Substitutions in a minibinder against a Streptomyces polyketide cyclase

The starting design is a 70-residue minibinder that rests its first and third helices against a polyketide cyclase from Streptomyces.

Target sequence: MSWTNTAVIQAPAATVWNIVSDVTSWPDFLPTMQRVTRVDQGPLRLGSSAMVKQPLQRSALWTVTDYEPNTSFVWESHRKNITMTGIHIVKDLGHCCENTLCLEVKGTGARFAKTTMGFMFQRVLVSESKAFARYALQRKAITDGDITERDWKRG

Starting binder sequence: MLSRRQRRALRRFKDFMEVVFHVIFDGGSAAEIRQALRHADELKRDFGLENNPFFQRIRRTLEELLRRAQ

Folding the sequences together gives this model.
């Protein structure tokens, strides 16, 4: 079972990737992330992990299981009845990029999770996609020293 | 602005939903699931939720999980 959202962001892929891969900063702009605490130190990489607290959920460990620098990472949280997989992909389009968020839920509890909270998962992904885009544009504007939109194009 | 009573009600719903998430994701013991069902019955009684479709769906899920845990 999976949910996906893709958004075009009028910012360089590197700008978006730096935000997406800096998971400890997510609580600063994602209302769906209350706390993200790295277990290991340094840049995110294969095998990195963090304790993540989201609304209505207990804190859970998420571990990076696939990592492609500047492009994508996958991390997983293994619960007794459910494995949750988060997938983040930044695709470079030149002057802009695509940011894709995907959530997969597997295990014996997956159908119960879909039935009781599937609508919430989709809304969370859309909300997070919008927050990543807004934050990336703010970071780009600050770096450029300019608040105009002339440095990017809409689709 | 929320009243004191409304804030208390929201906390009770939040606490209940956190147990529901835990039972579905992490698996609960039969005792934990029975406790969740007792909370559901209290919320139903106190807030008139017997005909709420979302609440009914959660309750059916808890009942099924209890059968599997026993």
């Amino acid at each position: 079972m999976s949910w996906t959202n893709t958004a075009v962001i009028q910012a360089p892929a590197a700008t978006v990737w730096n935000i997406v891969s800096d998971v400890t900063s997510w609580p600063d702009f994602l209302p769906t992330m209350q706390r993200v605490t790295r277990v290991d130190q340094g840049p995110l990489r294969l095998g990195s992990s963090a304790m993540v607290k989201q609304p209505l959920q207990r804190s859970a460990l998420w571990t990076v299981t696939d990592y492609e620098p500047n492009t994508s990472f996958v991390w997983e949280s293994h619960r007794k009845n459910i494995t949750m997989t988060g997938i983040h992909i930044v695709k470079d389009l030149g002057h802009c990029c695509e940011n894709t968020l995907c959530l997969e839920v597997k295990g014996t509890g997956a159908r119960f999770a879909k039935t009781t909270m599937g609508f919430m998962f989709q809304r969370v992904l859309v909300s997070e996609s919008k927050a990543f885009a807004r934050y990336a544009l703010q970071r780009k504007a600050i770096t450029d020293g300019d608040i105009t939109e002339r440095d990017w194009k809409r689709g | 602005m929320l009243s004191r009573r409304q804030r208390r009600a929201l906390r009770r719903f939040k606490d209940f939903m956190e147990v529901v998430f835990h039972v579905i994701f992490d698996g609960g013991s039969a005792a934990e699931i029975r406790q969740a069902l007792r909370h559901a019955d209290e919320l139903k009684r106190d807030f008139g939720l017997e005909n709420n479709p979302f609440f009914q769906r959660i309750r059916r899920t808890l009942e099924e999980l209890l059968r599997r845990a026993q």

On binder helix 1, Phe21 lies against target Leu56, Gln57, Met117 and Met120, while Phe25 meets a patch including target Ile82, Met84 and Met117. Binder helix 3 follows the target helix bearing Phe112, Thr115, Thr116 and Phe119. However plausible they look, the structures and binding effects described here are computed, not measured. Each mutant is built on the best design so far, called the baseline.

1. Q: What do F21R, I24L and L65M do to the starting design? A: Predicted binding is far weaker, and the mutant has no reliable pose. Arg21 puts a charge where a ring lay against target Leu56, Met117 and Met120. That is a plausible cause, although the other substitutions both alter side chains that touched target Phe112.

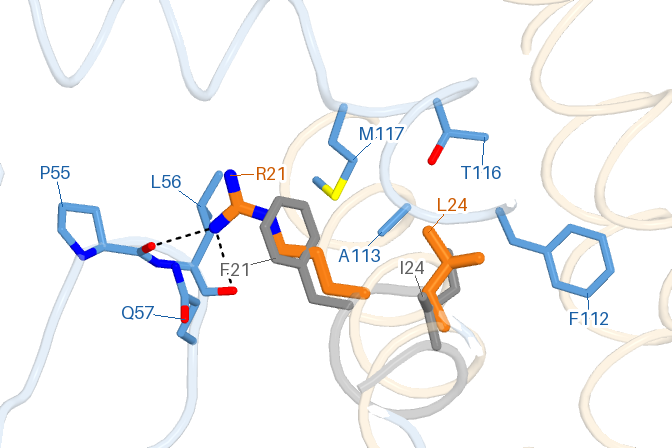
I24L and F21R near target Leu56, Phe112 and Met117, with old side chains gray, new ones orange and target residues blue. The close-ups each come from a single predicted structure, whose polar contacts are dashed; a bond that most other predictions lack is treated as absent in the text.

2. Q: How do E18D, R57A and E64D fare? A: They are predicted to be severely damaging. No dependable pose emerges, but the shorter aspartates may fall short of target Leu56 and Phe112, and alanine cannot reproduce the hydrogen bond from binder Arg57 to the target's Thr115 backbone.

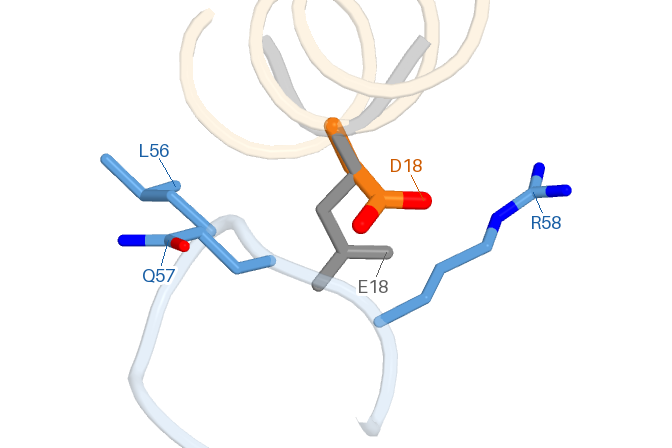
E18D beside target Leu56, Gln57 and Arg58.

3. Q: What follows from I24V, F54H and T61V? A: The modelled interface improves, making this the baseline. Binder Val61 adds target Thr115 to its contacts with Phe112 and Thr116, suggesting that a methyl suits this spot better than a hydroxyl. Binder Val24 gains a backbone hydrogen bond to target Asn81 and yields Thr116 to binder Val20. These gains apparently outweigh binder His54 only grazing target Phe119 and binder Arg57 losing its hydrogen bond.

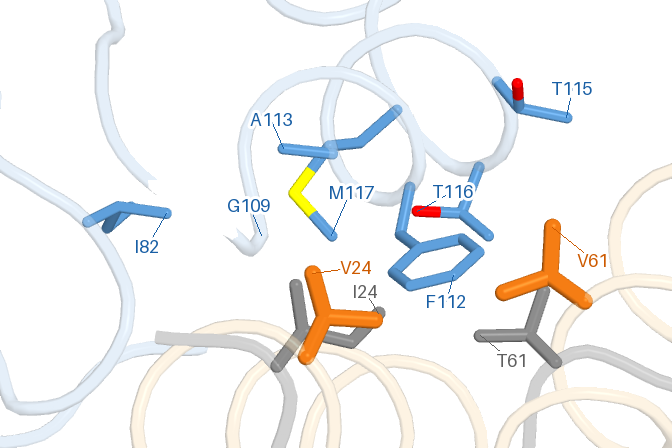
I24V and T61V with target Phe112, Ala113, Thr115 and Thr116.

4. Q: What happens with E18W, D26A and L65M? A: Predicted affinity decreases sharply, and the binder cannot be placed with confidence. Tryptophan may be too bulky where binder Glu18 met target Leu56, but its effect cannot be separated from the others.

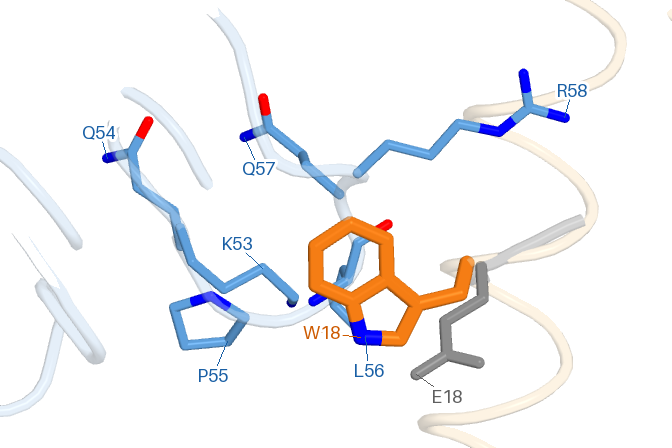
E18W overlaid on the earlier pose, near target Lys53, Leu56 and Arg58.

5. Q: How does the baseline respond to F25D, D26Q and L65D? A: Predicted binding is much weaker, with no trustworthy pose. Binder Phe25 covered target Ile82, Met84 and Met117, and binder Leu65 touched target Phe112. Carboxylates are costly to strip of water and probably suit neither greasy surface.

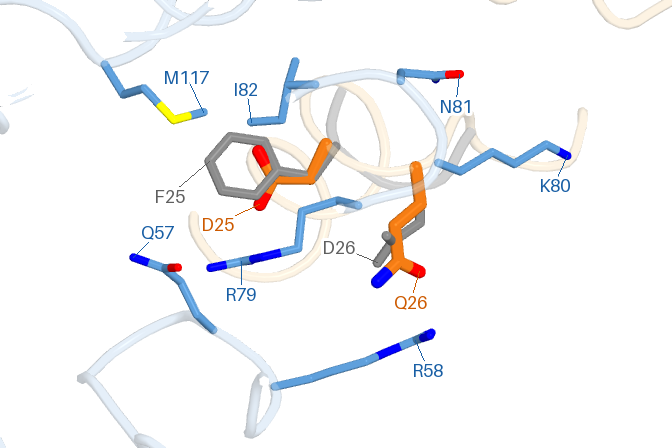
F25D and D26Q overlaid on the earlier pose, near target Arg79, Ile82 and Met117.

6. Q: What is the effect of V24I, F25Y and L65A? A: The modelled interface deteriorates. Binder Tyr25 keeps the old ring's contacts, and Ile24 reaches target Thr116 and Met117 as binder Val20 leaves Thr116. The small Ala65 hardly reaches target Phe112, a likely cost, though the tyrosine hydroxyl could also contribute.

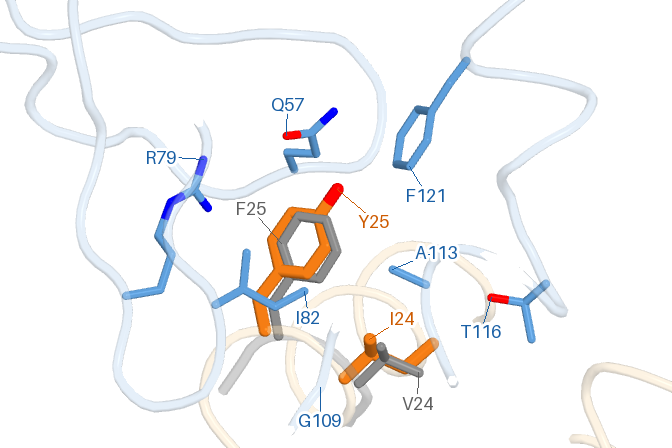
F25Y and V24I among target Gln57, Arg79, Ile82 and Thr116.

7. Q: Where do F25M, D26A and R68K lead? A: Predicted affinity decreases. Binder Met25 keeps the hydrophobic contacts but loses target Gln57, Arg79 and the backbone hydrogen bond with Asn81, so a ring may hold these loops better. Binder Lys68 leaves target Phe112 and sits near the similarly charged Arg111, which gains a salt bridge to binder Glu64.

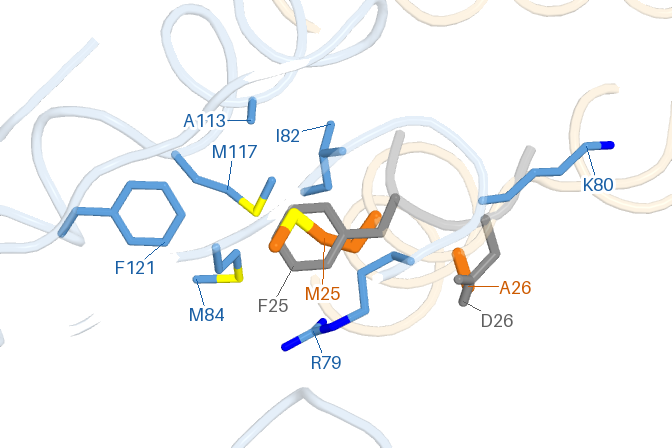
F25M and D26A near target Arg79, Ile82, Met84 and Met117.

8. Q: What comes of E18A, E64D and L65Q? A: The combination is predicted to be highly damaging. Binder Ala18 still touches target Leu56, though binder Met17 no longer does. On helix 3, Asp64 and Gln65 both nearly lose target Phe112, which may matter more than binder His54's new hydrogen bond to target Thr116.

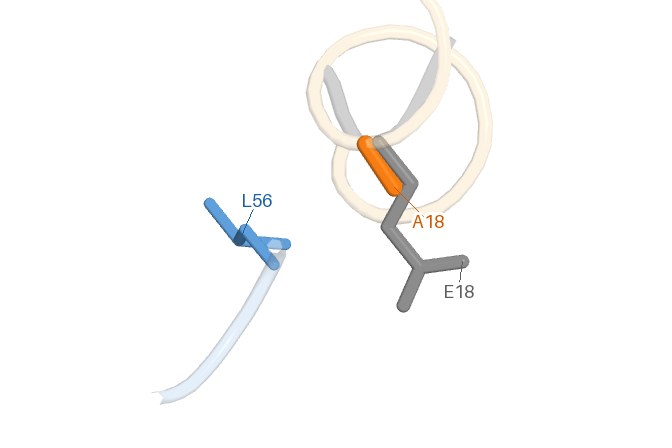
E18A beside target Leu56.

9. Q: How do F13Y, K14R and I58V fare? A: Predicted binding is stronger, and all three are carried forward. Binder Arg14 and Val58 keep their respective target partners, Leu56 and Thr116, while Tyr13 makes no lasting contact. Binder His54 gains a hydrogen bond to the target's Thr116 backbone, perhaps because helix 3 settles differently, but no single substitution can be credited.

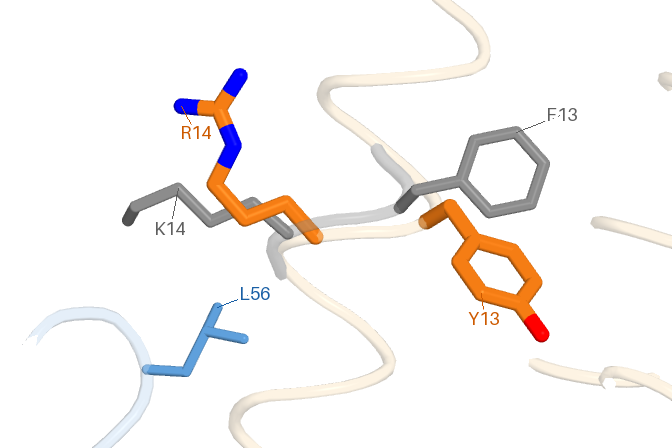
K14R and F13Y with target Leu56.

10. Q: What do E18D, V24I and R68E do? A: They are predicted to be tolerated, with essentially no change, so the baseline stays. Binder Glu68 trades target Phe112 for a salt bridge with Arg111, Ile24 adds target Gly109 and Thr116, and Asp18 retains target Leu56. Further salt bridges form elsewhere while binder Val20 loses its contact, with no net benefit.

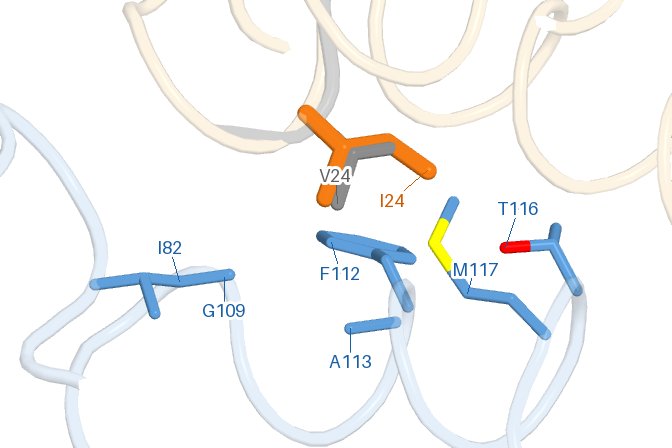
V24I near target Gly109, Phe112, Ala113 and Thr116.

11. Q: What happens with V23I, V24I and N52E? A: Predicted affinity increases, and this mutant becomes the baseline. The longer Ile24 adds target Gly109 and takes over Thr116 from binder Val20, while binder Phe21 gains target Phe121. Binder Ile23 only brushes target Asn81, and Glu52, in a loop, has no stable partner. Fuller packing may explain the gain, but V24I also appears in mutants 6 and 10, so context seems to matter.

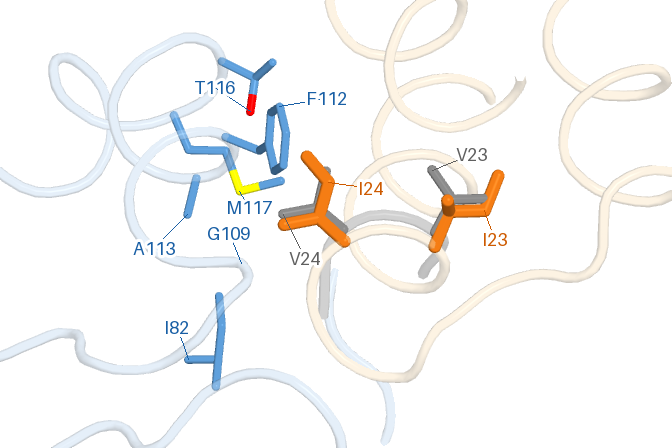
V24I and V23I with target Gly109, Phe112, Ala113 and Thr116.

12. Q: What follows from F21Y, F25L and R57H? A: The modelled interface deteriorates greatly. Binder Tyr21 loses target Gln57, Met120 and Phe121, and Leu25 loses target Arg79 and the backbone hydrogen bonds with Lys80 and Asn81. Disturbing both aromatic anchors probably overwhelms the hydrogen bond that binder His57 makes to target Thr115.

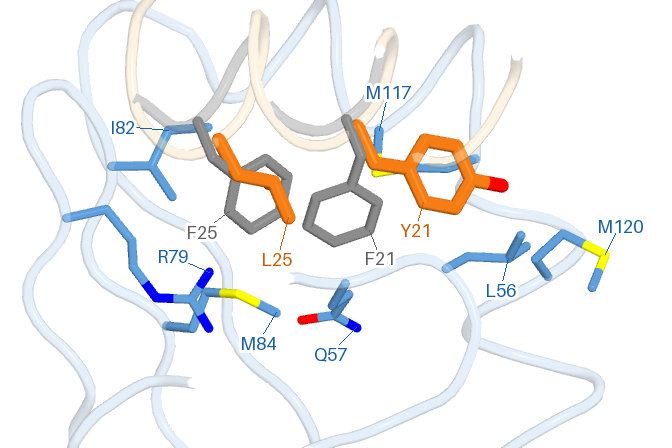
F25L and F21Y among target Leu56, Arg79, Ile82, Met117 and Met120.

13. Q: How does the baseline respond to F21A, V58P and L65E? A: Predicted binding is far weaker. Of the ring's target partners, binder Ala21 keeps only Met117, presumably leaving hydrophobic surface uncovered. Binder Pro58 and Glu65 retain their contacts, but proline may distort helix 3, where His54 loses its hydrogen bond.

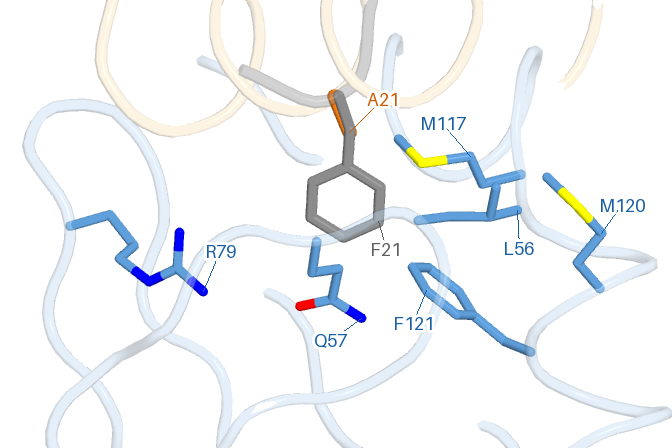
F21A near target Leu56, Met117, Met120 and Phe121.

14. Q: What is the effect of R14K, M17L and L65T? A: Predicted affinity decreases. Binder Lys14 still meets target Leu56, and position 17 remains marginal. The likelier costs are that the short, polar Thr65 scarcely reaches target Phe112 and that binder Phe21 loses target Gln57 and Phe121.

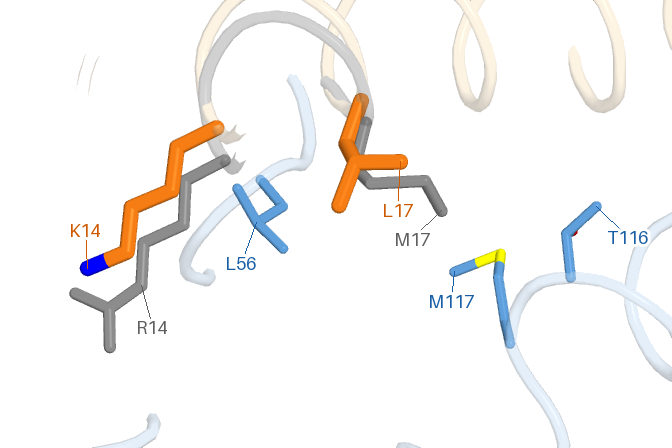
M17L and R14K beside target Leu56, Thr116 and Met117.

15. Q: Where do E18V, F21Y and I24V lead? A: Together they are predicted to be damaging. Binder Val18 keeps target Leu56, and Val24 exchanges target Gly109 and Thr116 for Met117. Binder Tyr21 loses target Leu56, Met120 and Phe121. As in mutant 12, the added hydroxyl seems to fit this nonpolar patch poorly.

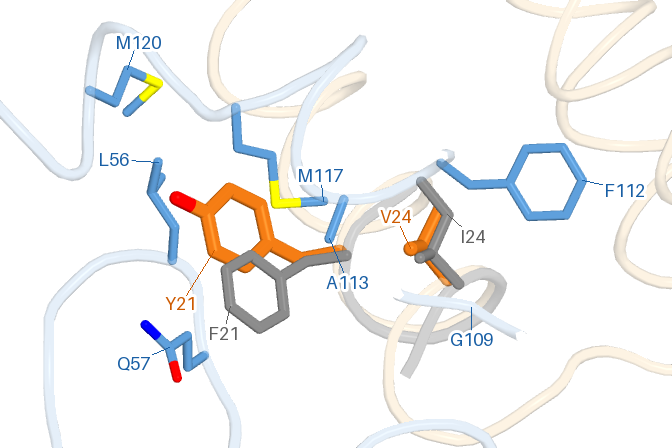
I24V and F21Y with target Leu56, Phe112, Met117 and Met120.

16. Q: What comes of D26N, V58I and R68Q? A: Predicted binding is weaker. The neutral Asn26 loses the baseline's salt bridge to target Arg79, Gln68 slips away from target Phe112, and binder Phe21 loses target Phe121. Any of these could contribute, while binder Ile58 still rests on target Thr116.

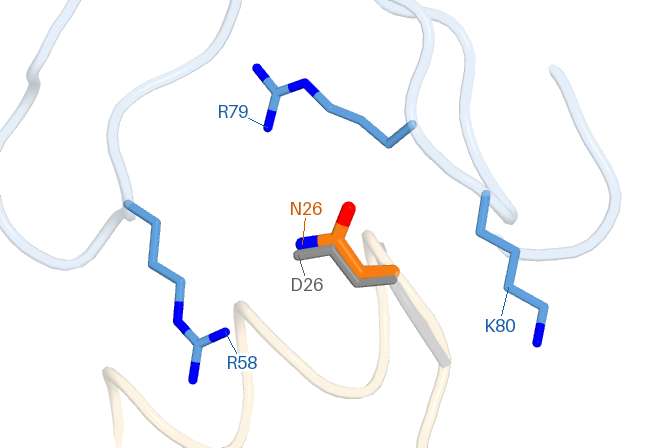
D26N near target Arg58, Arg79 and Lys80.

17. Q: What do H22R, F25Y and V61A do? A: The modelled interface deteriorates. Binder Arg22 replaces a hydrogen bond to target Arg58 with a probably repulsive pairing of positive charges, and Ala61 gives up most of its contact with the target helix. Binder Tyr25 preserves the old ring's contacts, so the other two are likelier causes.

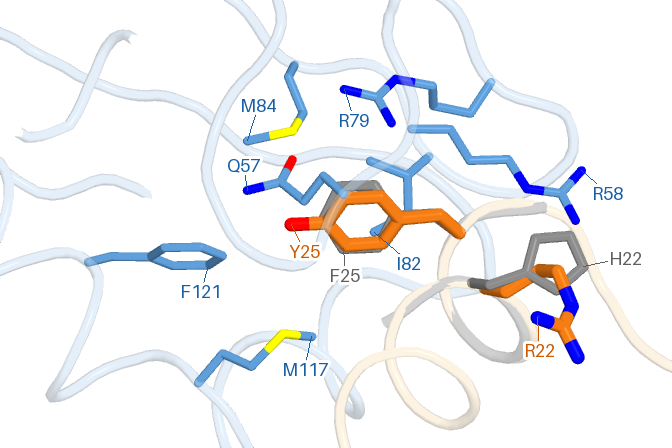
F25Y and H22R among target Arg58, Arg79, Ile82 and Met117.

The best design is mutant 11, whose predicted binding is far stronger than the starting design's and whose modelled interface is confidently placed. It carries F13Y, K14R, V23I, N52E, F54H, I58V and T61V, with position 24 back at isoleucine.

Final binder sequence: MLSRRQRRALRRYRDFMEVVFHIIFDGGSAAEIRQALRHADELKRDFGLENEPHFQRVRRVLEELLRRAQ

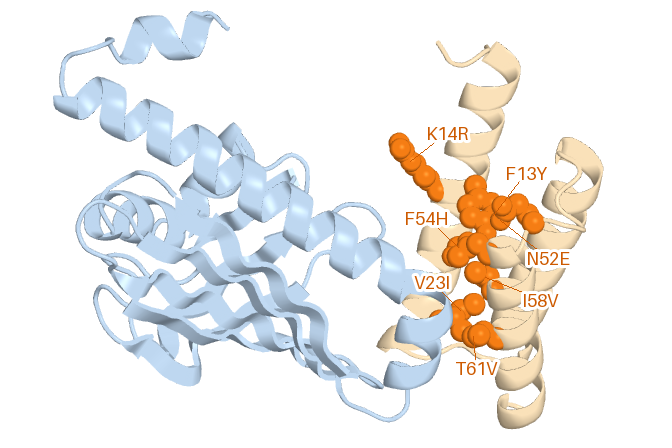
The final complex, with the target pale blue, the binder pale orange and side chains that differ from the start as orange spheres.

Because substitutions always come in groups, the preference at each position is an inference. On binder helix 1, the predictions favor two phenylalanines: Phe21 against target Leu56, Met117, Met120 and Phe121, and Phe25 against target Ile82, Met84 and Met117, with its backbone bonded to the adjoining target loop. Around them, they favor a branched hydrophobic residue at 24, a hydrogen-bonding histidine at 22 for target Arg58, and an acid at 26 for target Arg79.

On binder helix 3, they favor valines at 58 and 61 against target Thr116, His54 bonding to that residue's backbone, and Leu65 on target Phe112, flanked by binder Glu64 and Arg68. They disfavor smaller or more polar replacements at binder positions 21, 25 and 65, a positive charge at 22 and proline within helix 3. Extra salt bridges at the edge are not predicted to make up for lost hydrophobic packing.